Biochemist: The target is flavodoxin/nitric oxide synthase from Propioniciclava sp.

Target sequence: MHIALIAETHFGNTAEIADALAAGARQTGATVTRVDAAATHLPPGTDLLVLAAPTHSGGLSTPRSRAQAVSQGAPESGRGVREWIAGAQLPDGLPAHAVATVTGPHSGSASRAIVELLNRRGLTATSRGDFAVAGTRGPLVEGEITRAREVGRVLAGGGVPTPVPAPVARRSPRRGWLARLLG

Starting minibinder: MTKKERKKARKDFRKQVTENEEDFELYLKKSGIKELQGLSVEQILNKLTDEQIKELLEAFKDFRQN

The predicted pose of the binder on its target:
């Protein structure tokens, strides 16, 4: 199986999820090619497309939100996943999966936006998980890297996993003023 | 927090919320923070302690980019 993986990241969180997913997929014997966001074509023989993106205000990044990330120390980035999907040459009916980093189960998700955009392009896209981060600069919540590796293994195992978006695992809440305010 | 840090947190909160008003409204709605929905930025600043403002600001920043 040949997997093409495009991962957008600004503070490293989504890159960690993408790396874990790729490692899990490779454990089954799949090849995973990291595709540059500037590329307009997928590698020949691609069987599965996987997109990973951070969540910006409940959705995919915009030029404005990326400029704000750069002002906060992120590397310069000219394109996000939204722009990549709009410009890429994609085979009709290509199976595709989306994953995202999120701040919690209610924050919205870039993965739903990816699914919508890919399906408009004629692909068959499914969200495969949202992965919790503790904050903009991480770290990922405990267990999320392991979970991402397992998702990669399942995707590449040739099975059609049941797309059950599990609730993002949370550590037991310590009572704090913000948790009480939000409760 | 020092007096200087408390004053900075409130100034930063006012700036971030005012410049990103739609995002902040969305954040409050998705996070279920009903006590603050519909309030102006000044009403929120008067309702919350300095520490609560700092924590809310950081949670909002995290929501905007992660």
């Amino acid at each position: 199986m040949h997997i093409a993986l495009i991962a957008e990241t600004h503070f490293g969180n989504t890159a960690e999820i993408a790396d874990a997913l790729a490692a899990g997929a490779r454990q089954t014997g799949a090849t995973v090619t990291r595709v540059d966001a500037a590329a307009t074509h997928l590698p020949p023989g691609t069987d599965l497309l996987v997109l990973a993106a951070p969540t910006h205000s409940g959705g995919l990044s915009t030029p404005r939100s990326r400029a704000q990330a750069v002002s906060q120390g992120a590397p310069e980035s000219g394109r996000g996943v939204r722009e990549w999907i709009a410009g890429a040459q994609l085979p009709d009916g290509l199976p595709a999966h989306a994953v995202a980093t999120v701040t919690g189960p209610h924050s919205g998700s870039a993965s739903r936006a990816i699914v919508e955009l890919l399906n408009r392009r004629g692909l068959t896209a499914t969200s495969r998980g949202d992965f919790a981060v503790a904050g903009t600069r991480g770290p990922l919540v405990e267990g999320e890297i392991t979970r991402a590796r397992e998702v990669g293994r399942v995707l590449a195992g040739g099975g059609v996993p049941t797309p059950v978006p599990a609730p993002v695992a949370r550590r037991s809440p310590r009572r704090g003023w913000l948790a009480r305010l939000l409760g | 927090m020092t007096k200087k840090e408390r004053k900075k947190a409130r100034k930063d909160f006012r700036k971030q919320v005012t410049e990103n008003e739609e995002d902040f409204e969305l954040y409050l709605k998705k996070s279920g923070i009903k006590e603050l929905q519909g309030l102006s930025v000044e009403q929120i600043l008067n309702k919350l302690t300095d520490e609560q403002i700092k924590e809310l600001l950081e949670a909002f920043k995290d929501f905007r980019q992660n």

Structural biologist: All structures and effects on binding here are computed predictions, not measurements.

Biochemist: The first step is F63L. Binder Phe63 lies against target Ser57 and Ser107 and makes a backbone hydrogen bond with Ser57. Does predicted affinity rise or fall?

Structural biologist: It falls sharply, with no reliable binding pose. Leucine probably cannot fill the space as the broad, flat ring does. The starting design remains the parent.

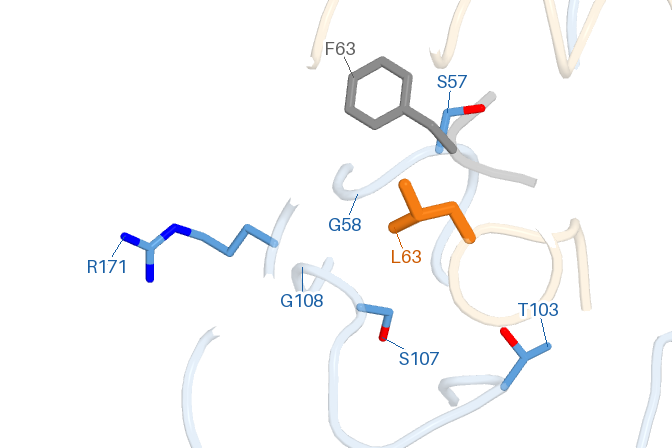
F63L near target Ser57 and Ser107, with the old side chain gray, the new one orange and target residues blue. Dashes in these pictures mark polar contacts in a single prediction; only those that persist from model to model count as bonds in the text.

Biochemist: Does I53V/F63L help or hurt? Binder Ile53 has no steady target contact.

Structural biologist: It hurts predicted binding badly, again leaving the pose uncertain. Losing the phenylalanine is enough to explain that.

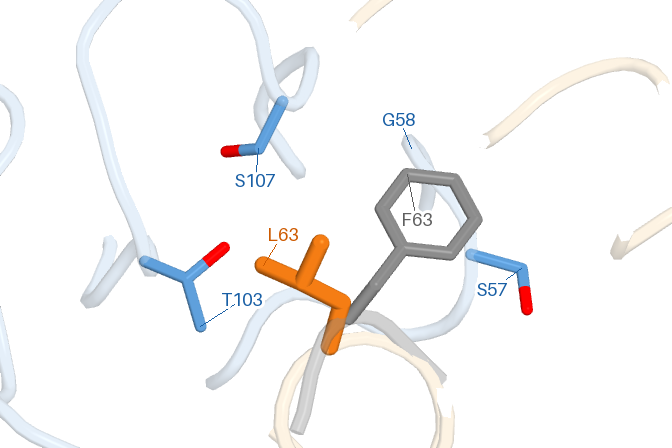
F63L overlaid on the parent's pose, near target Ser57 and Ser107.

Biochemist: In the binder, Asp23 hydrogen-bonds to target Ser57, while Gln65 meets target His56, Gln68 and Ala69 and hydrogen-bonds to target Ser65 and Thr136. Is D23E/Q65L better or worse?

Structural biologist: Better, as modelled, so it becomes the parent. The longer Glu23 keeps its hydrogen bond and adds a salt bridge to target Arg64. Leu65 nestles against target His56, Ser65 and Gln68, and binder Asn66 shifts toward target Pro54 and Thr101. The charge pair or the nonpolar contact could be responsible.

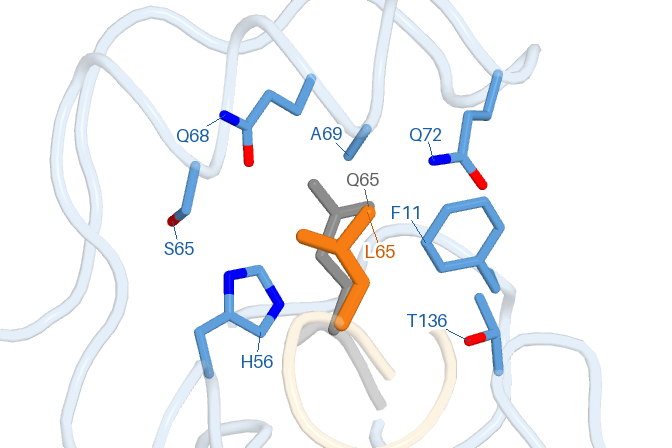
Q65L among target His56, Ser65, Gln68 and Ala69.

Biochemist: E23A/L48F replaces that glutamate and binder Leu48, which touches target Leu181. Has binding improved?

Structural biologist: No, predicted binding declines steeply, and no pose is convincing. Alanine can make neither the salt bridge nor the side-chain hydrogen bond, though the bulkier Phe48 may share the blame.

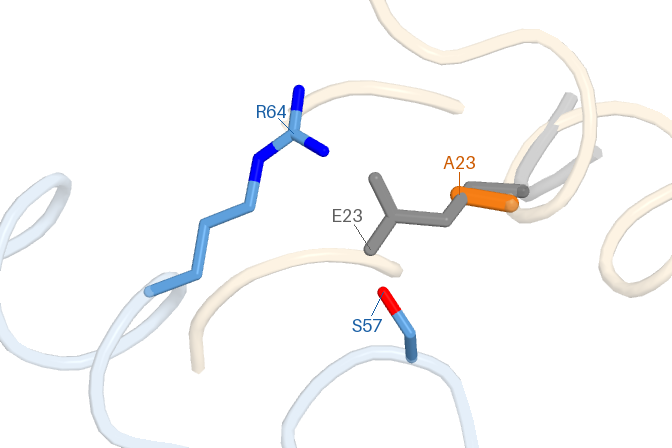
E23A beside target Ser57 and Arg64.

Biochemist: Binder Lys30 sits near target Arg112. Is binding lost with K30L?

Structural biologist: No, the prediction is a gain, and this becomes the parent. Leu30 only grazes target His106, Ser107 and Gly108, so the benefit probably comes from removing repulsion between positive charges.

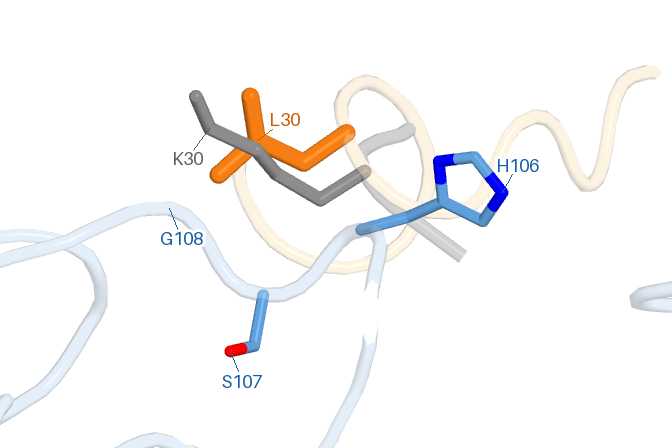
K30L near target His106, Ser107 and Gly108.

Biochemist: L26F/L30A/F63L changes that leucine, binder Leu26, which brushes target Ser57, and Phe63, now also against target Gly58. Should I worry?

Structural biologist: Yes, binding is predicted to worsen greatly, with no dependable pose. F63L was damaging alone, so we learn little about the other replacements.

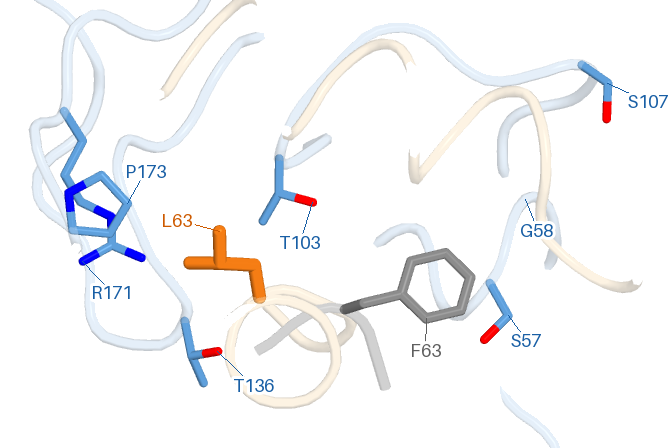
F63L near target Ser57, Gly58 and Ser107.

Biochemist: Binder Asn20 hydrogen-bonds to target Arg64. The binder's own Arg64 lies near that arginine and bonds to target Gln68 and the Ser57 backbone. Leu30 has only glancing contacts. Does N20D/L30Q/R64E gain or lose affinity?

Structural biologist: It loses heavily in the prediction, and its placement is uncertain. Acids near a target arginine look attractive, but these may disrupt the hydrogen bonds or repel binder Glu23. No single replacement can be blamed.

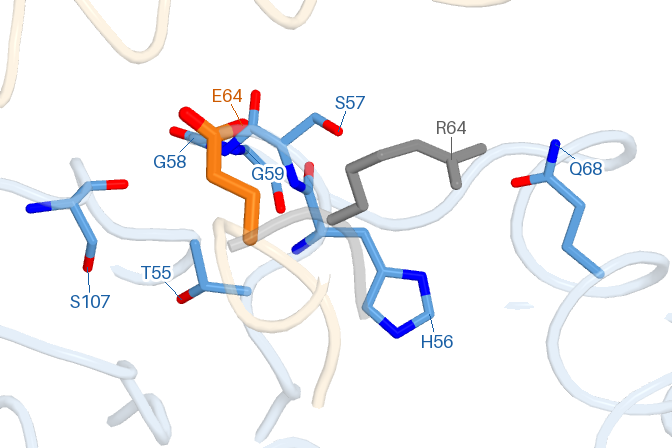
R64E overlaid on the parent's pose, near target Ser57 and Gln68.

Biochemist: Does E25K/L57G/K61M help or hurt? Binder Glu25 and Leu57 make no lasting target contacts, and Lys61 skims target Thr136.

Structural biologist: It helps predicted binding and becomes the parent. Met61 rests against target Gln72, and its backbone bonds to Thr136. Binder Asn20 gains a hydrogen bond to target Gln68, and Asp62 gains one to target Thr103, while binder Arg64 loses its backbone bond. Lys25 and Gly57 stay off the target, but could act indirectly, so methionine cannot take sole credit.

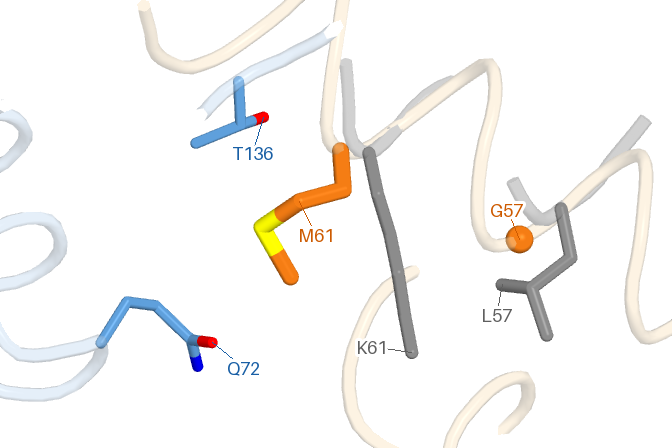
K61M and L57G, with target Gln72 and Thr136.

Biochemist: M61R/D62N/L65Y changes that methionine, Leu65 beside target His56, and binder Asp62, which touches target Gly135 and hydrogen-bonds to Thr103 and Thr136. Better or worse?

Structural biologist: Worse, as computed. Arg61 loses the contact with target Gln72, and Asn62 keeps the Thr136 bonds but loses the one to Thr103. Tyr65 reaches target Phe11 and Gln72 while leaving Ser65 and Ala69. Its ring may be too large, though the effects cannot be separated.

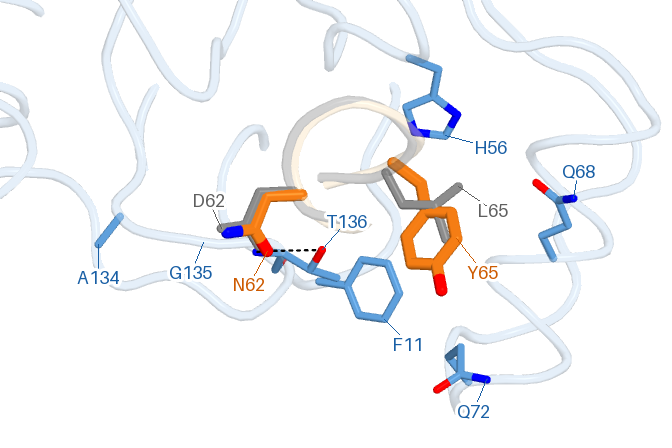
L65Y and D62N near target Phe11, His56, Gln72 and Thr136.

Biochemist: Binder Asn66 tucks against target Pro54 and Thr103, hydrogen-bonding to Thr101 and the Thr55 backbone. Does N66Y improve binding?

Structural biologist: No, predicted binding drops dramatically. Tyr66 touches more of the target, including Val102, Val133 and Thr136, but binder Met61 loses its bond to Thr136 and Asp62 leaves Thr103. The ring seems to displace its neighbours, so extra contacts need not mean a better fit.

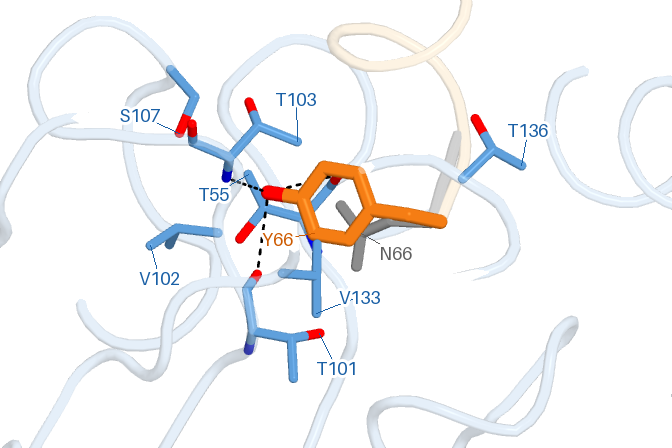
N66Y among target Thr55, Thr101, Thr103 and Val133.

Biochemist: Is binding lost with M61N, given the methionine's contact with target Gln72?

Structural biologist: No, predicted binding is about the same, and the parent stays. Asn61 hydrogen-bonds to target Gln72 and Thr136 and keeps the backbone bond. Polar contacts apparently substitute for nonpolar ones here.

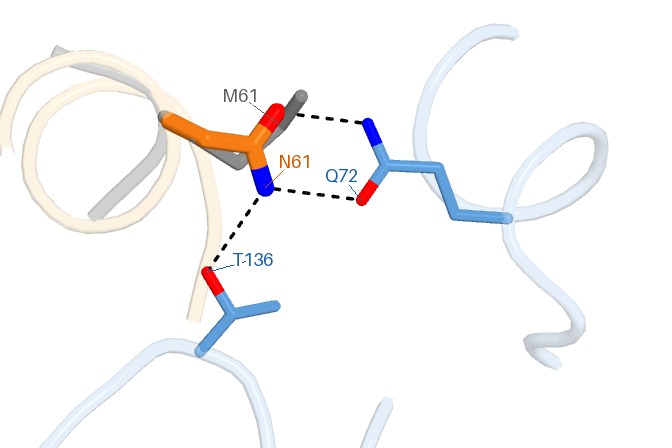
M61N beside target Gln72 and Thr136.

Biochemist: E23S/E55A/L65F changes the salt-bridging Glu23, Leu65 beside target His56, and binder Glu55, which brushes the target around Trp177. Is that cause for concern?

Structural biologist: Yes, binding is expected to weaken. Ser23 hydrogen-bonds to target Ser57 but loses the salt bridge, and Ala55 just reaches target Leu181. Phe65 meets target Phe11, while binder Asp62 leaves Thr103. That echoes the Tyr65 variant, hinting that a ring shifts the binder's tail, although the lost charge pair may also matter.

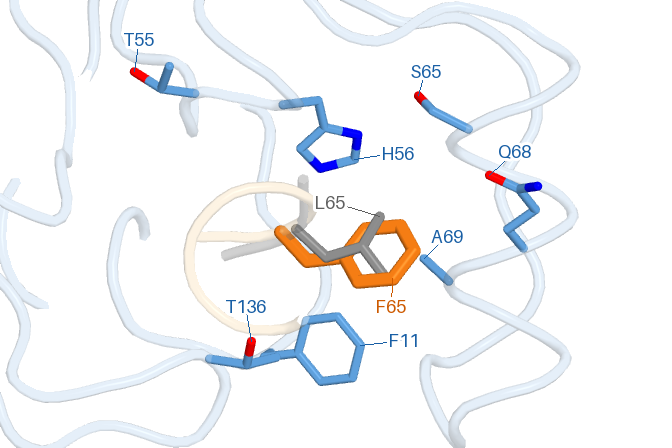
L65F near target Phe11, His56, Gln68 and Ala69.

Biochemist: Binder Gln52 lies against target Trp177, which Glu55 touches lightly. Does Q52N/E55L gain or lose affinity?

Structural biologist: Neither, according to the prediction, so the parent stays. Leu55 takes over against the tryptophan, and Asn52 moves to target Leu181. This helical patch seems to accept several arrangements.

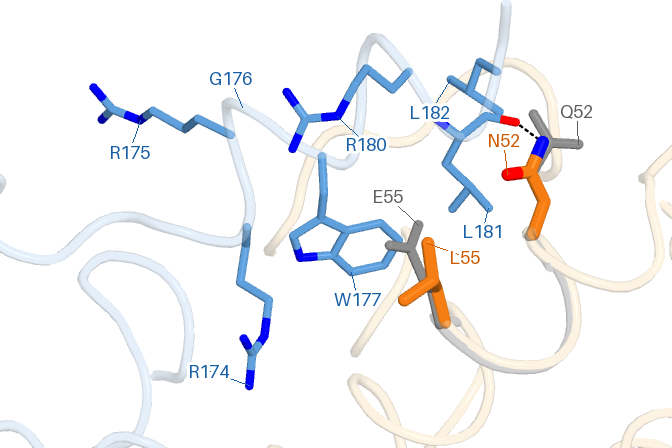
E55L and Q52N near target Trp177 and Leu181.

Biochemist: Q52A/E55Y/R64S changes the same pair plus binder Arg64, which hydrogen-bonds to target Gln68. Does it help or hurt?

Structural biologist: It hurts severely in the model, leaving no trustworthy pose. Both variants lacking the binder's arginine fare badly, which suggests it matters, but each carries other replacements.

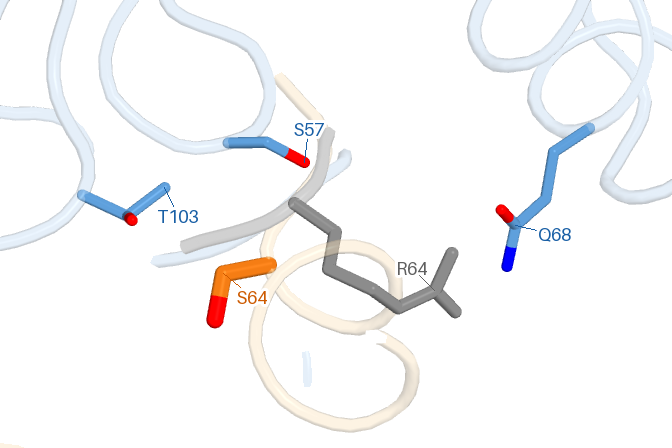
R64S near target Ser57 and Gln68.

Biochemist: L65E/N66Y changes the leucine beside target His56 and the asparagine bonded to target Thr55 and Thr101. Better or worse?

Structural biologist: Predicted to be much worse, without a settled pose. N66Y alone was already costly, so the glutamate's effect is unclear.

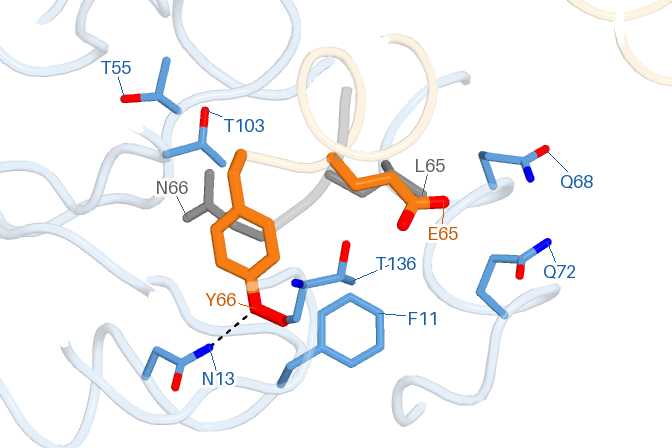
N66Y and L65E near target Phe11, Thr55, Gln68 and Thr103.

Biochemist: Q52M/E55D/D62N changes the pair by target Trp177 and the aspartate bonded to target Thr103 and Thr136. Has binding improved?

Structural biologist: No, predicted binding is on a par, and the parent stays. Met52 meets target Leu181, and Asp55 grazes Trp177. Asn62 preserves the aspartate's hydrogen bonds, so a negative charge seems unnecessary there.

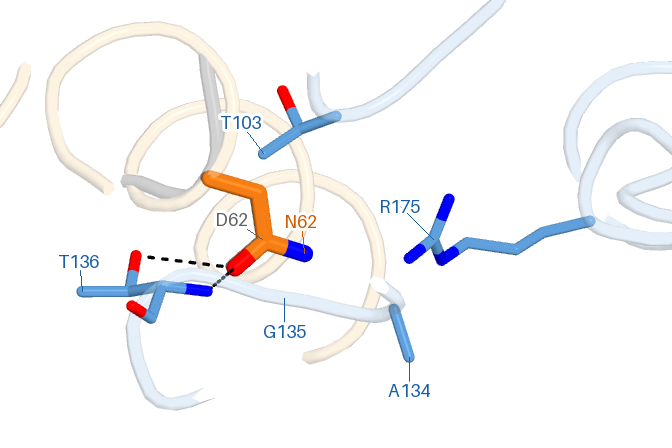
D62N near target Thr103, Gly135 and Thr136.

Biochemist: Which design is best overall, and what does this target want?

Structural biologist: The best carries D23E/E25K/K30L/L57G/K61M/Q65L. It is predicted to bind far better than the start, with a confidently modelled interface.

Final sequence: MTKKERKKARKDFRKQVTENEEEFKLYLKLSGIKELQGLSVEQILNKLTDEQIKELGEAFMDFRLN

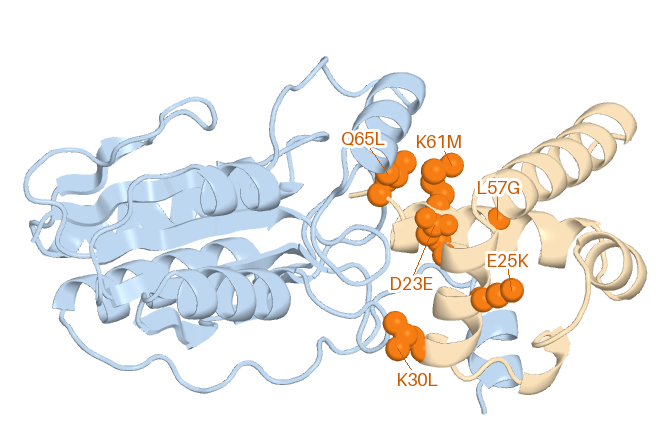
The final complex, target pale blue and binder pale orange, with side chains that differ from the start as orange spheres.

Structural biologist: The predictions favor an interface carried by binder positions 61 to 66. The clearest preferences are phenylalanine over leucine at 63, against target Ser57 and Ser107, and compact, polar asparagine over tyrosine at 66, by target Thr55 and Thr101. Position 61 accepts methionine or asparagine. Another clear preference is leucine over lysine at 30, near target Arg112.

Combined replacements suggest, less firmly, aspartate or asparagine at 62 to bond with target Thr103 and Thr136, arginine at 64 for target Gln68, and leucine at 65 beside target His56. They also favor Glu23 and Asn20 facing target Arg64. Binder Ile33, Leu48 and Gln52 cover the target's hydrophobic Trp177, Leu181 and Leu182, where positions 52 and 55 tolerate some variety.

The changes to avoid, on these predictions, are losing the ring at 63, restoring lysine at 30, putting tyrosine at 66 and, more tentatively, placing a ring at 65 or giving up the salt bridge at 23.